# Mutating a minibinder against a BDA1-like ankyrin repeat protein

The target was the ankyrin repeat-containing protein BDA1-like, from fabids.

Target sequence: MEENWKTAAQNGDINMIYKLLGEDPYVLDSIDDVPYIDTPLHIAASFGHVQFAREIMRLKPSFARKLNQDGFSPMHLALQNGQTKMVLGFLNYESDLVQVQGREGKTSLHYVAEQGDVDLLTKFLSACPQSIQNVTIQNETALYIAVKNHKVDTLDFLLGGLR

Starting minibinder: SRRAIYNVAFDMVLFNHSTDPDEKRELKREITAAYKKNKAAGLVTLTQVRNAAKAILSALGASIDPELQAVIDELA

The two are predicted to dock like this:
Amino acid sequence: MEENWKTAAQNGDINMIYKLLGEDPYVLDSIDDVPYIDTPLHIAASFGHVQFAREIMRLKPSFARKLNQDGFSPMHLALQNGQTKMVLGFLNYESDLVQVQGREGKTSLHYVAEQGDVDLLTKFLSACPQSIQNVTIQNETALYIAVKNHKVDTLDFLLGGLR
Amino acid sequence: SRRAIYNVAFDMVLFNHSTDPDEKRELKREITAAYKKNKAAGLVTLTQVRNAAKAILSALGASIDPELQAVIDELA
Repeated sequence: MEENWKTAAQNGDINMIYKLLGEDPYVLDSIDDVPYIDTPLHIAASFGHVQFAREIMRLKPSFARKLNQDGFSPMHLALQNGQTKMVLGFLNYESDLVQVQGREGKTSLHYVAEQGDVDLLTKFLSACPQSIQNVTIQNETALYIAVKNHKVDTLDFLLGGLR
Repeated sequence: SRRAIYNVAFDMVLFNHSTDPDEKRELKREITAAYKKNKAAGLVTLTQVRNAAKAILSALGASIDPELQAVIDELA
């Protein structure tokens, strides 16, 4: 049986989510009670539906910090799927979302450092400077991850750069 | 070259962090080979590589330990 809220999130259909709430006022609460699930926010983050995601966060802020079955937050999924506008949308909504630890204790900052995306790294650290201190379960900071992955430009930026 | 300097310096940082003797031995070989290759190409000096490693370690809350210093001294 296909769940209508999954389809609404996949399509970014705000009107459909409100229709479902009219039919069952507890639908989002019921989803929130399930640990380790793709919530409507996870799905919208993966698909880049920014306005849908903003609406869901207003209705259920707790979804922004939930981890799905793979250990990913909505922000992690947006990043993994190249949904840059969505990532920036999360950052503007609540900058501390950068610090959410997912699989292996990795924050979104750790993934950005691993990939070497200096532009996004700059935005994350401007909005959430404390995230530079976050460590994974292996006790690794984003700086060390940049070293391990030989991301020269990322490391150069983190050390202040040599323009 | 900045990229060449950092590529050698990164392995020095990993050497300084490692507690595994086999990993340290391999890193020492990699440091030595990369340094000599890049020095011969005129892309690095030992001072540049050491200073880059020191800056990275400082940012990580560490300093060049005696084992890494010995590796650096062997390159001189």

All structures and outcomes here are model predictions, untested by experiment.

## R2K, Y6L and L60F

In the binder's first helix, Arg2 formed a salt bridge with target Asp156 and a hydrogen bond to the Leu162 backbone, while Tyr6 lay against target Val152 and Leu155 and hydrogen-bonded to Asp156. Leu60, in the third helix, met target Leu143 and Tyr144. The calculation strongly disfavored this mutant. It could not be placed reliably, and no single mutation could be blamed.

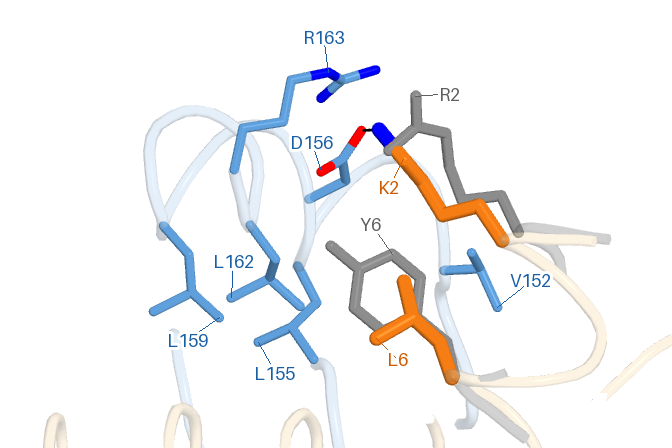
Y6L and R2K near target Val152, Leu155, Asp156 and Leu162, with old side chains gray, new ones orange and target residues blue. Throughout, dashed lines are the polar contacts of just the one model drawn; some don't hold up in repeat predictions, and the text doesn't count them.

## D11S

Asp11, in the first helix, only grazed target His150. Serine was disfavored and left the binding mode uncertain. The carboxylate may have been a useful partner for the histidine, though so faint a contact hardly explained the result.

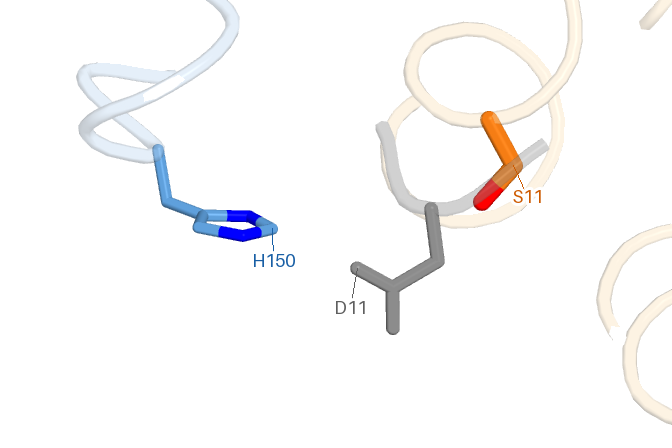
D11S beside target His150.

## R2I

Isoleucine removed the charge with which Arg2 paired with target Asp156. The calculation was indifferent, and the starting sequence remained the working design. Ile2 made no lasting contact, so the salt bridge appeared dispensable.

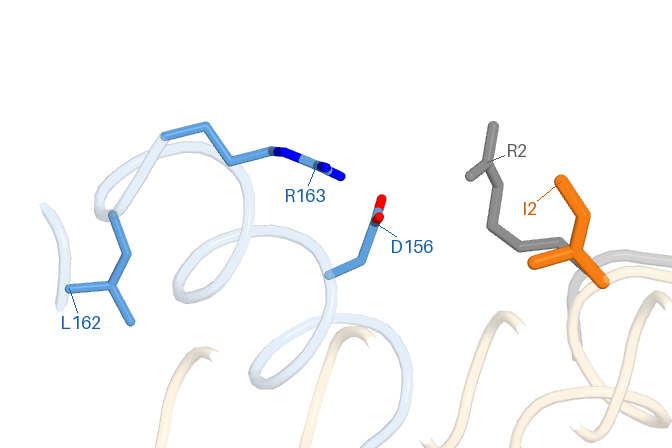
R2I near target Asp156, Leu162 and Arg163.

## R2E, Y6F and I56E

This mutant altered both partners of target Asp156, Arg2 and Tyr6, along with third-helix Ile56, which rested on target Leu155. It was heavily disfavored, with no dependable complex. Plausibly, one new carboxylate repelled Asp156 or the other spoiled a hydrophobic contact.

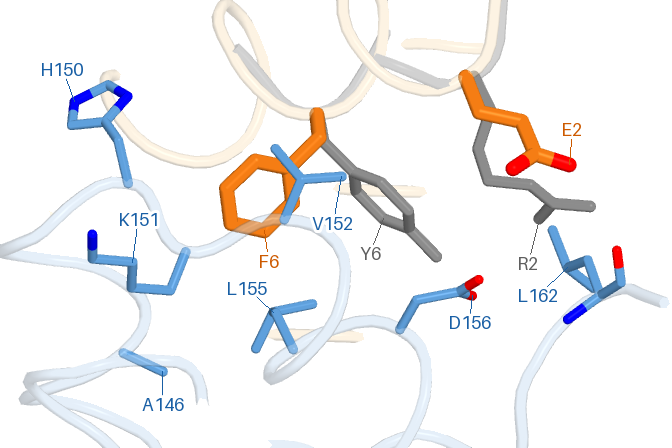
Y6F and R2E, laid onto the earlier pose, near target Val152, Leu155 and Asp156.

## Y6L, N7L and A55Q

Tyr6 covered target Val152, Leu155 and Asp156, whereas neighboring Asn7 just brushed target His150 and Val152, and third-helix Ala55 scarcely reached target Leu159. The calculation favored the combination, which became the working design. Leu6 kept Val152 and Asp156, Leu7 settled against His150 and Val152, and Gln55 lay on Leu159. Fuller packing at 7 and 55 may have outweighed the lost tyrosine hydrogen bond, although no mutation was isolated.

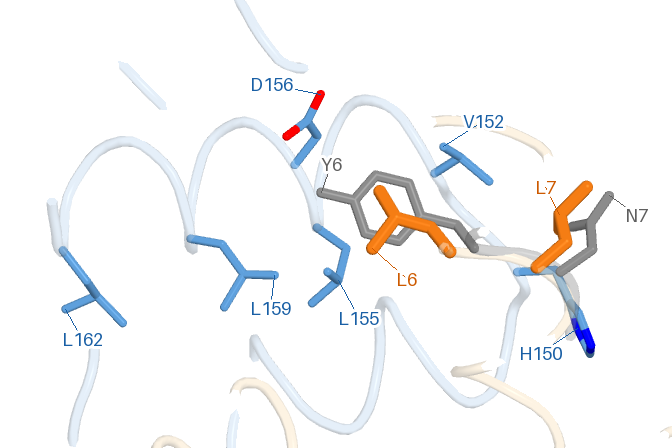
Y6L and N7L near target His150, Val152, Leu155 and Asp156.

## R3F, L6Y and I56F

Aromatic rings replaced first-helix Arg3 and Leu6, both touching target Val152, and Ile56, now against target Leu155 and Leu159. The result was strongly disfavored, and its placement was unreliable. Tyr6 had been accommodated at the start, so crowding by the added phenylalanines was one possible cause.

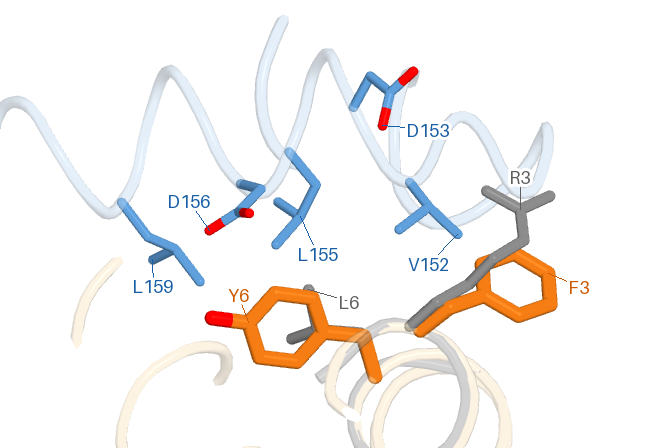
L6Y and R3F, superposed on the earlier pose, near target Val152, Asp153 and Asp156.

## Q55R

Gln55 lay against target Leu159. Arginine here was disfavored by the calculation. It kept that contact and added a hydrogen bond to the Leu159 backbone, but brought its positive charge close to target Arg163. Repulsion probably cost more than the bond returned.

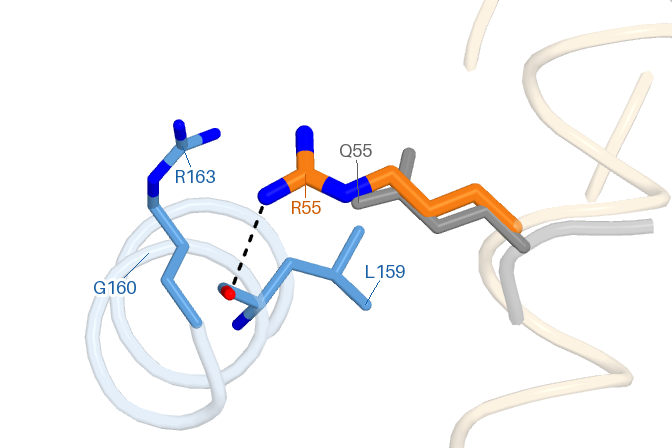
Q55R near target Leu159, Gly160 and Arg163.

## E30K, N51D and D65N

Glu30 in the second helix, Asn51 in the third and Asp65 in a loop had no persistent contact with the target. This mutant was favored, and all three mutations entered the working design. The new residues also stayed clear of the target, so contacts did not explain the gain. An effect on the binder's fold or overall charge was conceivable.

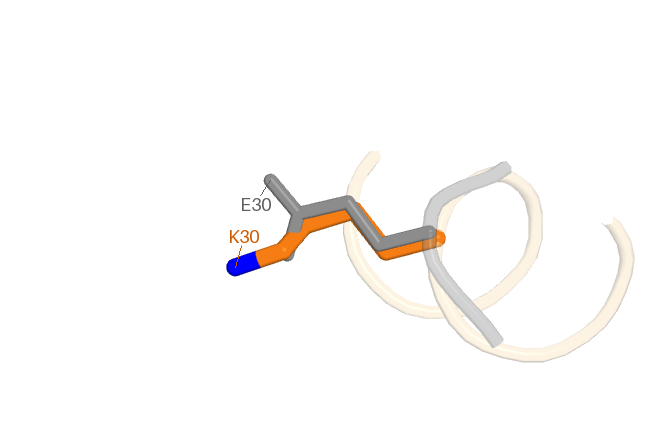
E30K, with no target residue near enough to draw.

## R3Q, L6F and L60A

Arg3 and Leu6 shared target Val152, and Leu60 leaned on target Leu143 and Tyr144. The calculation came out strongly against the mutant and gave no trustworthy arrangement. Alanine may have left a hydrophobic gap, or the ring at 6 may have fitted poorly.

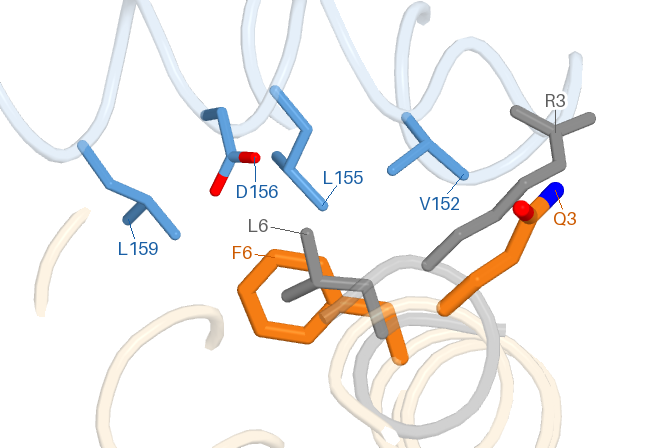
L6F and R3Q near target Val152, Leu155, Asp156 and Leu159.

## L14R, A59T and L60D

First-helix Leu14 contacted target Tyr144, Val147 and Lys148. Ala59 skimmed target Leu143, Leu159 and Leu162, next to Leu60 on Leu143 and Tyr144. These mutations were severely disfavored, leaving the complex ill defined. Charges in place of two interface leucines would likely be costly to bury.

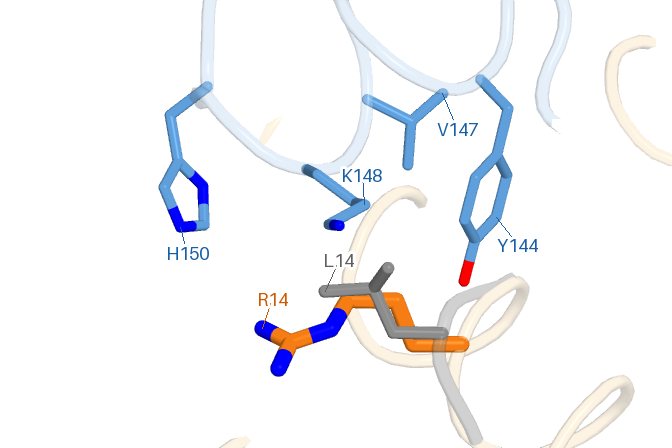
L14R near target Tyr144, Val147, Lys148 and His150.

## R3K, A59N and L60P

Arg3 touched target Val152, while Ala59 lightly and Leu60 more fully met the patch around target Leu143. The mutant was strongly disfavored and could not be docked convincingly. Proline lacks the amide hydrogen a helix needs, so it may have disrupted the third helix as well as removing the leucine's packing.

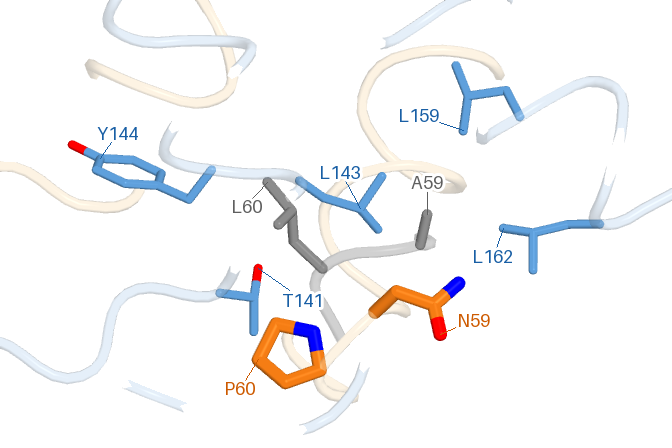
A59N and L60P near target Leu143, Tyr144, Leu159 and Leu162.

## R2K, L14F and I56K

Arg2 paired with target Asp156, Leu14 sat on target Tyr144, Val147 and Lys148, and Ile56 covered target Leu155 and Leu159. The calculation disfavored this mutant by a wide margin. The binder shifted: Phe14 moved to target His150, Val152 and Leu155, Lys56 formed a salt bridge with Asp156, and Lys2 disengaged. Binder Phe10 left target Val147 for Asp156 and Leu159. The new salt bridge apparently could not make up for the displaced packing.

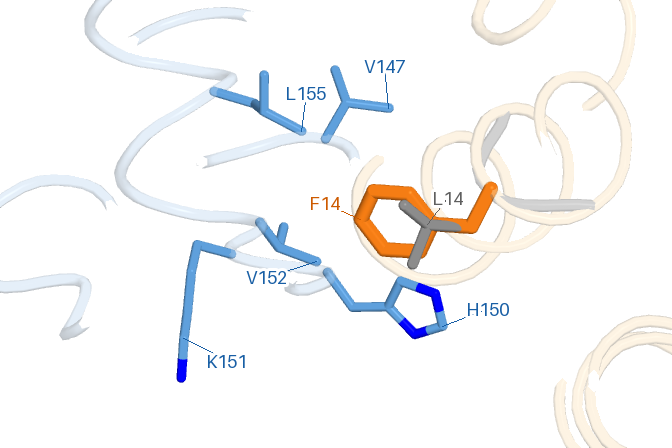
L14F near target Val147, His150, Val152 and Leu155, with the old binder laid onto the new pose.

## F10I

Phe10, midway along the first helix, lay among target Val147, His150, Lys151, Val152 and Leu155. Isoleucine was strongly favored and was carried into the working design. It retained Val147, His150 and Leu155 but gave up the others, while binder Arg2 gained packing on target Asp156 and Leu7 lost His150. A compact aliphatic side chain probably let the helix seat better than the ring had.

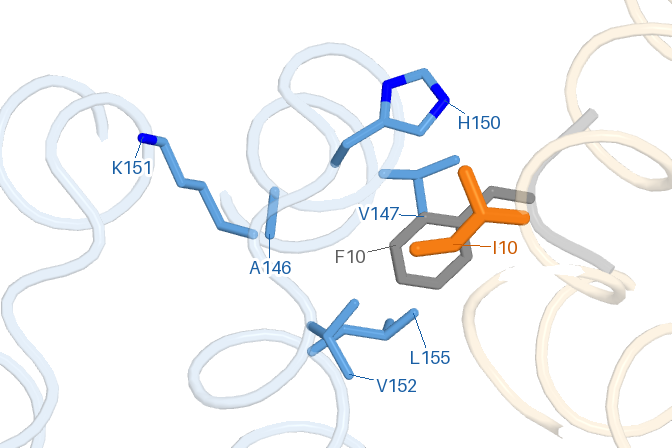
F10I among target Val147, His150, Lys151, Val152 and Leu155.

## R3E

Arg3 now formed a salt bridge with target Asp153 besides touching Val152. Reversing its charge was neutral in the calculation, and arginine stayed. Glu3 lost the bridge and only brushed Val152, suggesting that this ion pair contributed little.

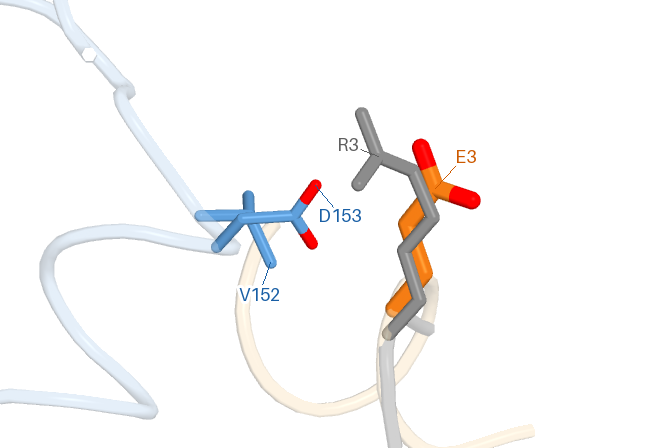
R3E beside target Val152 and Asp153.

## A76Q

Ala76, the binder's last residue, made no lasting target contact. Glutamine was neither favored nor disfavored and was not adopted. It too stayed off the interface, which probably explained the indifference.

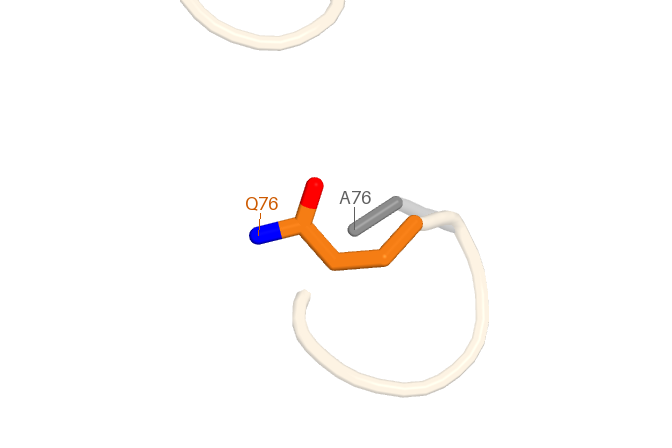
A76Q, with no target residue within drawing range.

## R2Y, K30S and I56W

Arg2 paired with target Asp156, Lys30 now grazed target His150, and Ile56 rested on target Leu155 and Leu159. The calculation sharply disfavored the mutant and found no reliable binding mode. Since position 2 had tolerated isoleucine, the bulky tryptophan at 56 was a likelier, though unproven, cause.

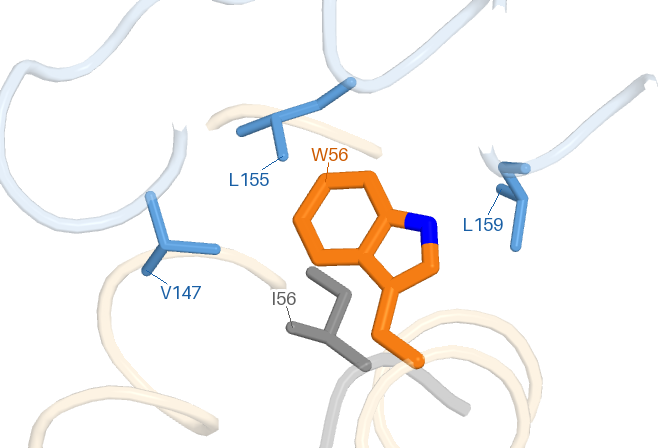
I56W near target Val147, Leu155 and Leu159.

## L14I

Leu14 touched target Tyr144 and Val147. Its isomer made no appreciable difference to the calculation, so leucine was retained. Ile14 lost Tyr144 but kept Val147, which seemed to be enough.

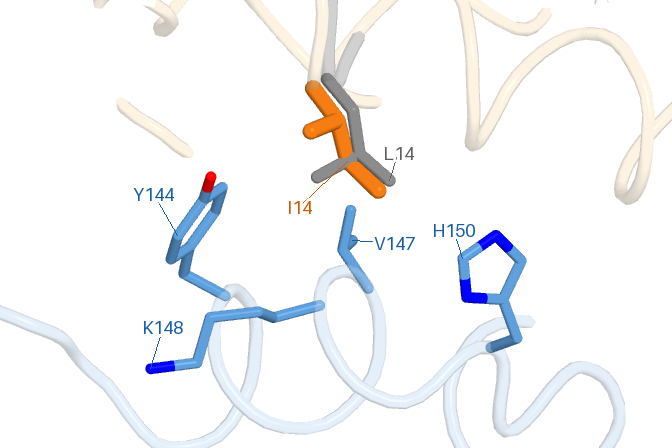
L14I near target Tyr144, Val147, Lys148 and His150.

## I10Y, V13I and K30R

Ile10 lay against target Val147, His150 and Leu155, first-helix Val13 also met Val147, and Lys30 was just within reach of His150. This mutant was strongly disfavored, with no credible placement. Restoring a ring at 10 while enlarging its neighbor may have overcrowded the site around Val147.

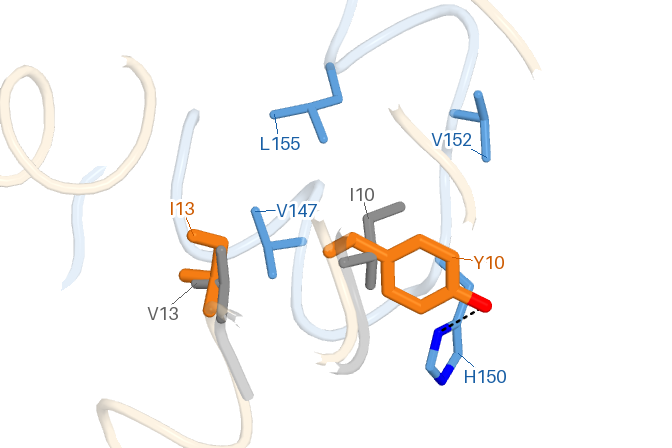
I10Y and V13I near target Val147, His150, Val152 and Leu155.

## The resulting design and what the target wants

The best design was the F10I mutant, which also carried Y6L, N7L, A55Q, E30K, N51D and D65N. The calculation favored it strongly over the start and modelled its interface with confidence.

Final minibinder: SRRAILLVAIDMVLFNHSTDPDEKRELKRKITAAYKKNKAAGLVTLTQVRDAAKQILSALGASINPELQAVIDELA

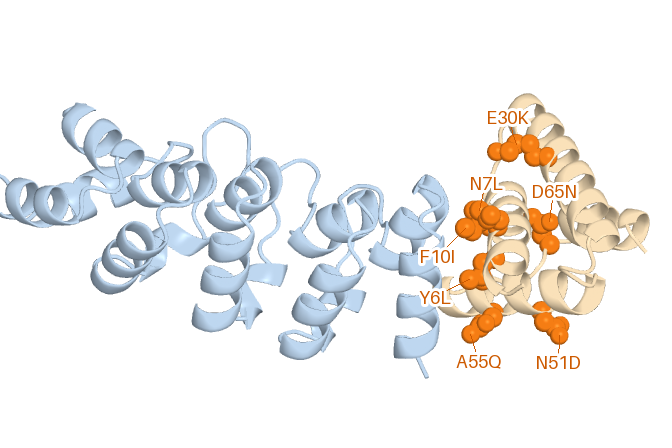
The final complex, with the target pale blue, the binder pale orange and side chains that differ from the start as orange spheres.

The predictions favored moderately sized aliphatic side chains over the target's hydrophobic surface. On the binder's first helix, Leu6 and Leu7 covered target Val152, while Ile10, Val13 and Leu14 gathered around target Val147. Isoleucine over phenylalanine at 10 was the clearest single gain, and isoleucine also served at 14. On the third helix, Ile56 met target Leu155 and Leu159, and Leu60 met target Leu143 and Tyr144. Every mutant altering either was strongly disfavored, though always with other mutations present.

Among the binder's polar residues, the predictions favored keeping Asp11, which in the final model hydrogen-bonded to target His150, and a neutral glutamine at 55. His17 hydrogen-bonded to target Tyr144 but was never varied. The salt bridges from Arg2 and Arg3 were each expendable. The calculation argued against a positive charge near target Arg163 and, less directly, against large rings or charges at 10, 14, 56 and 60, or alanine or proline at 60.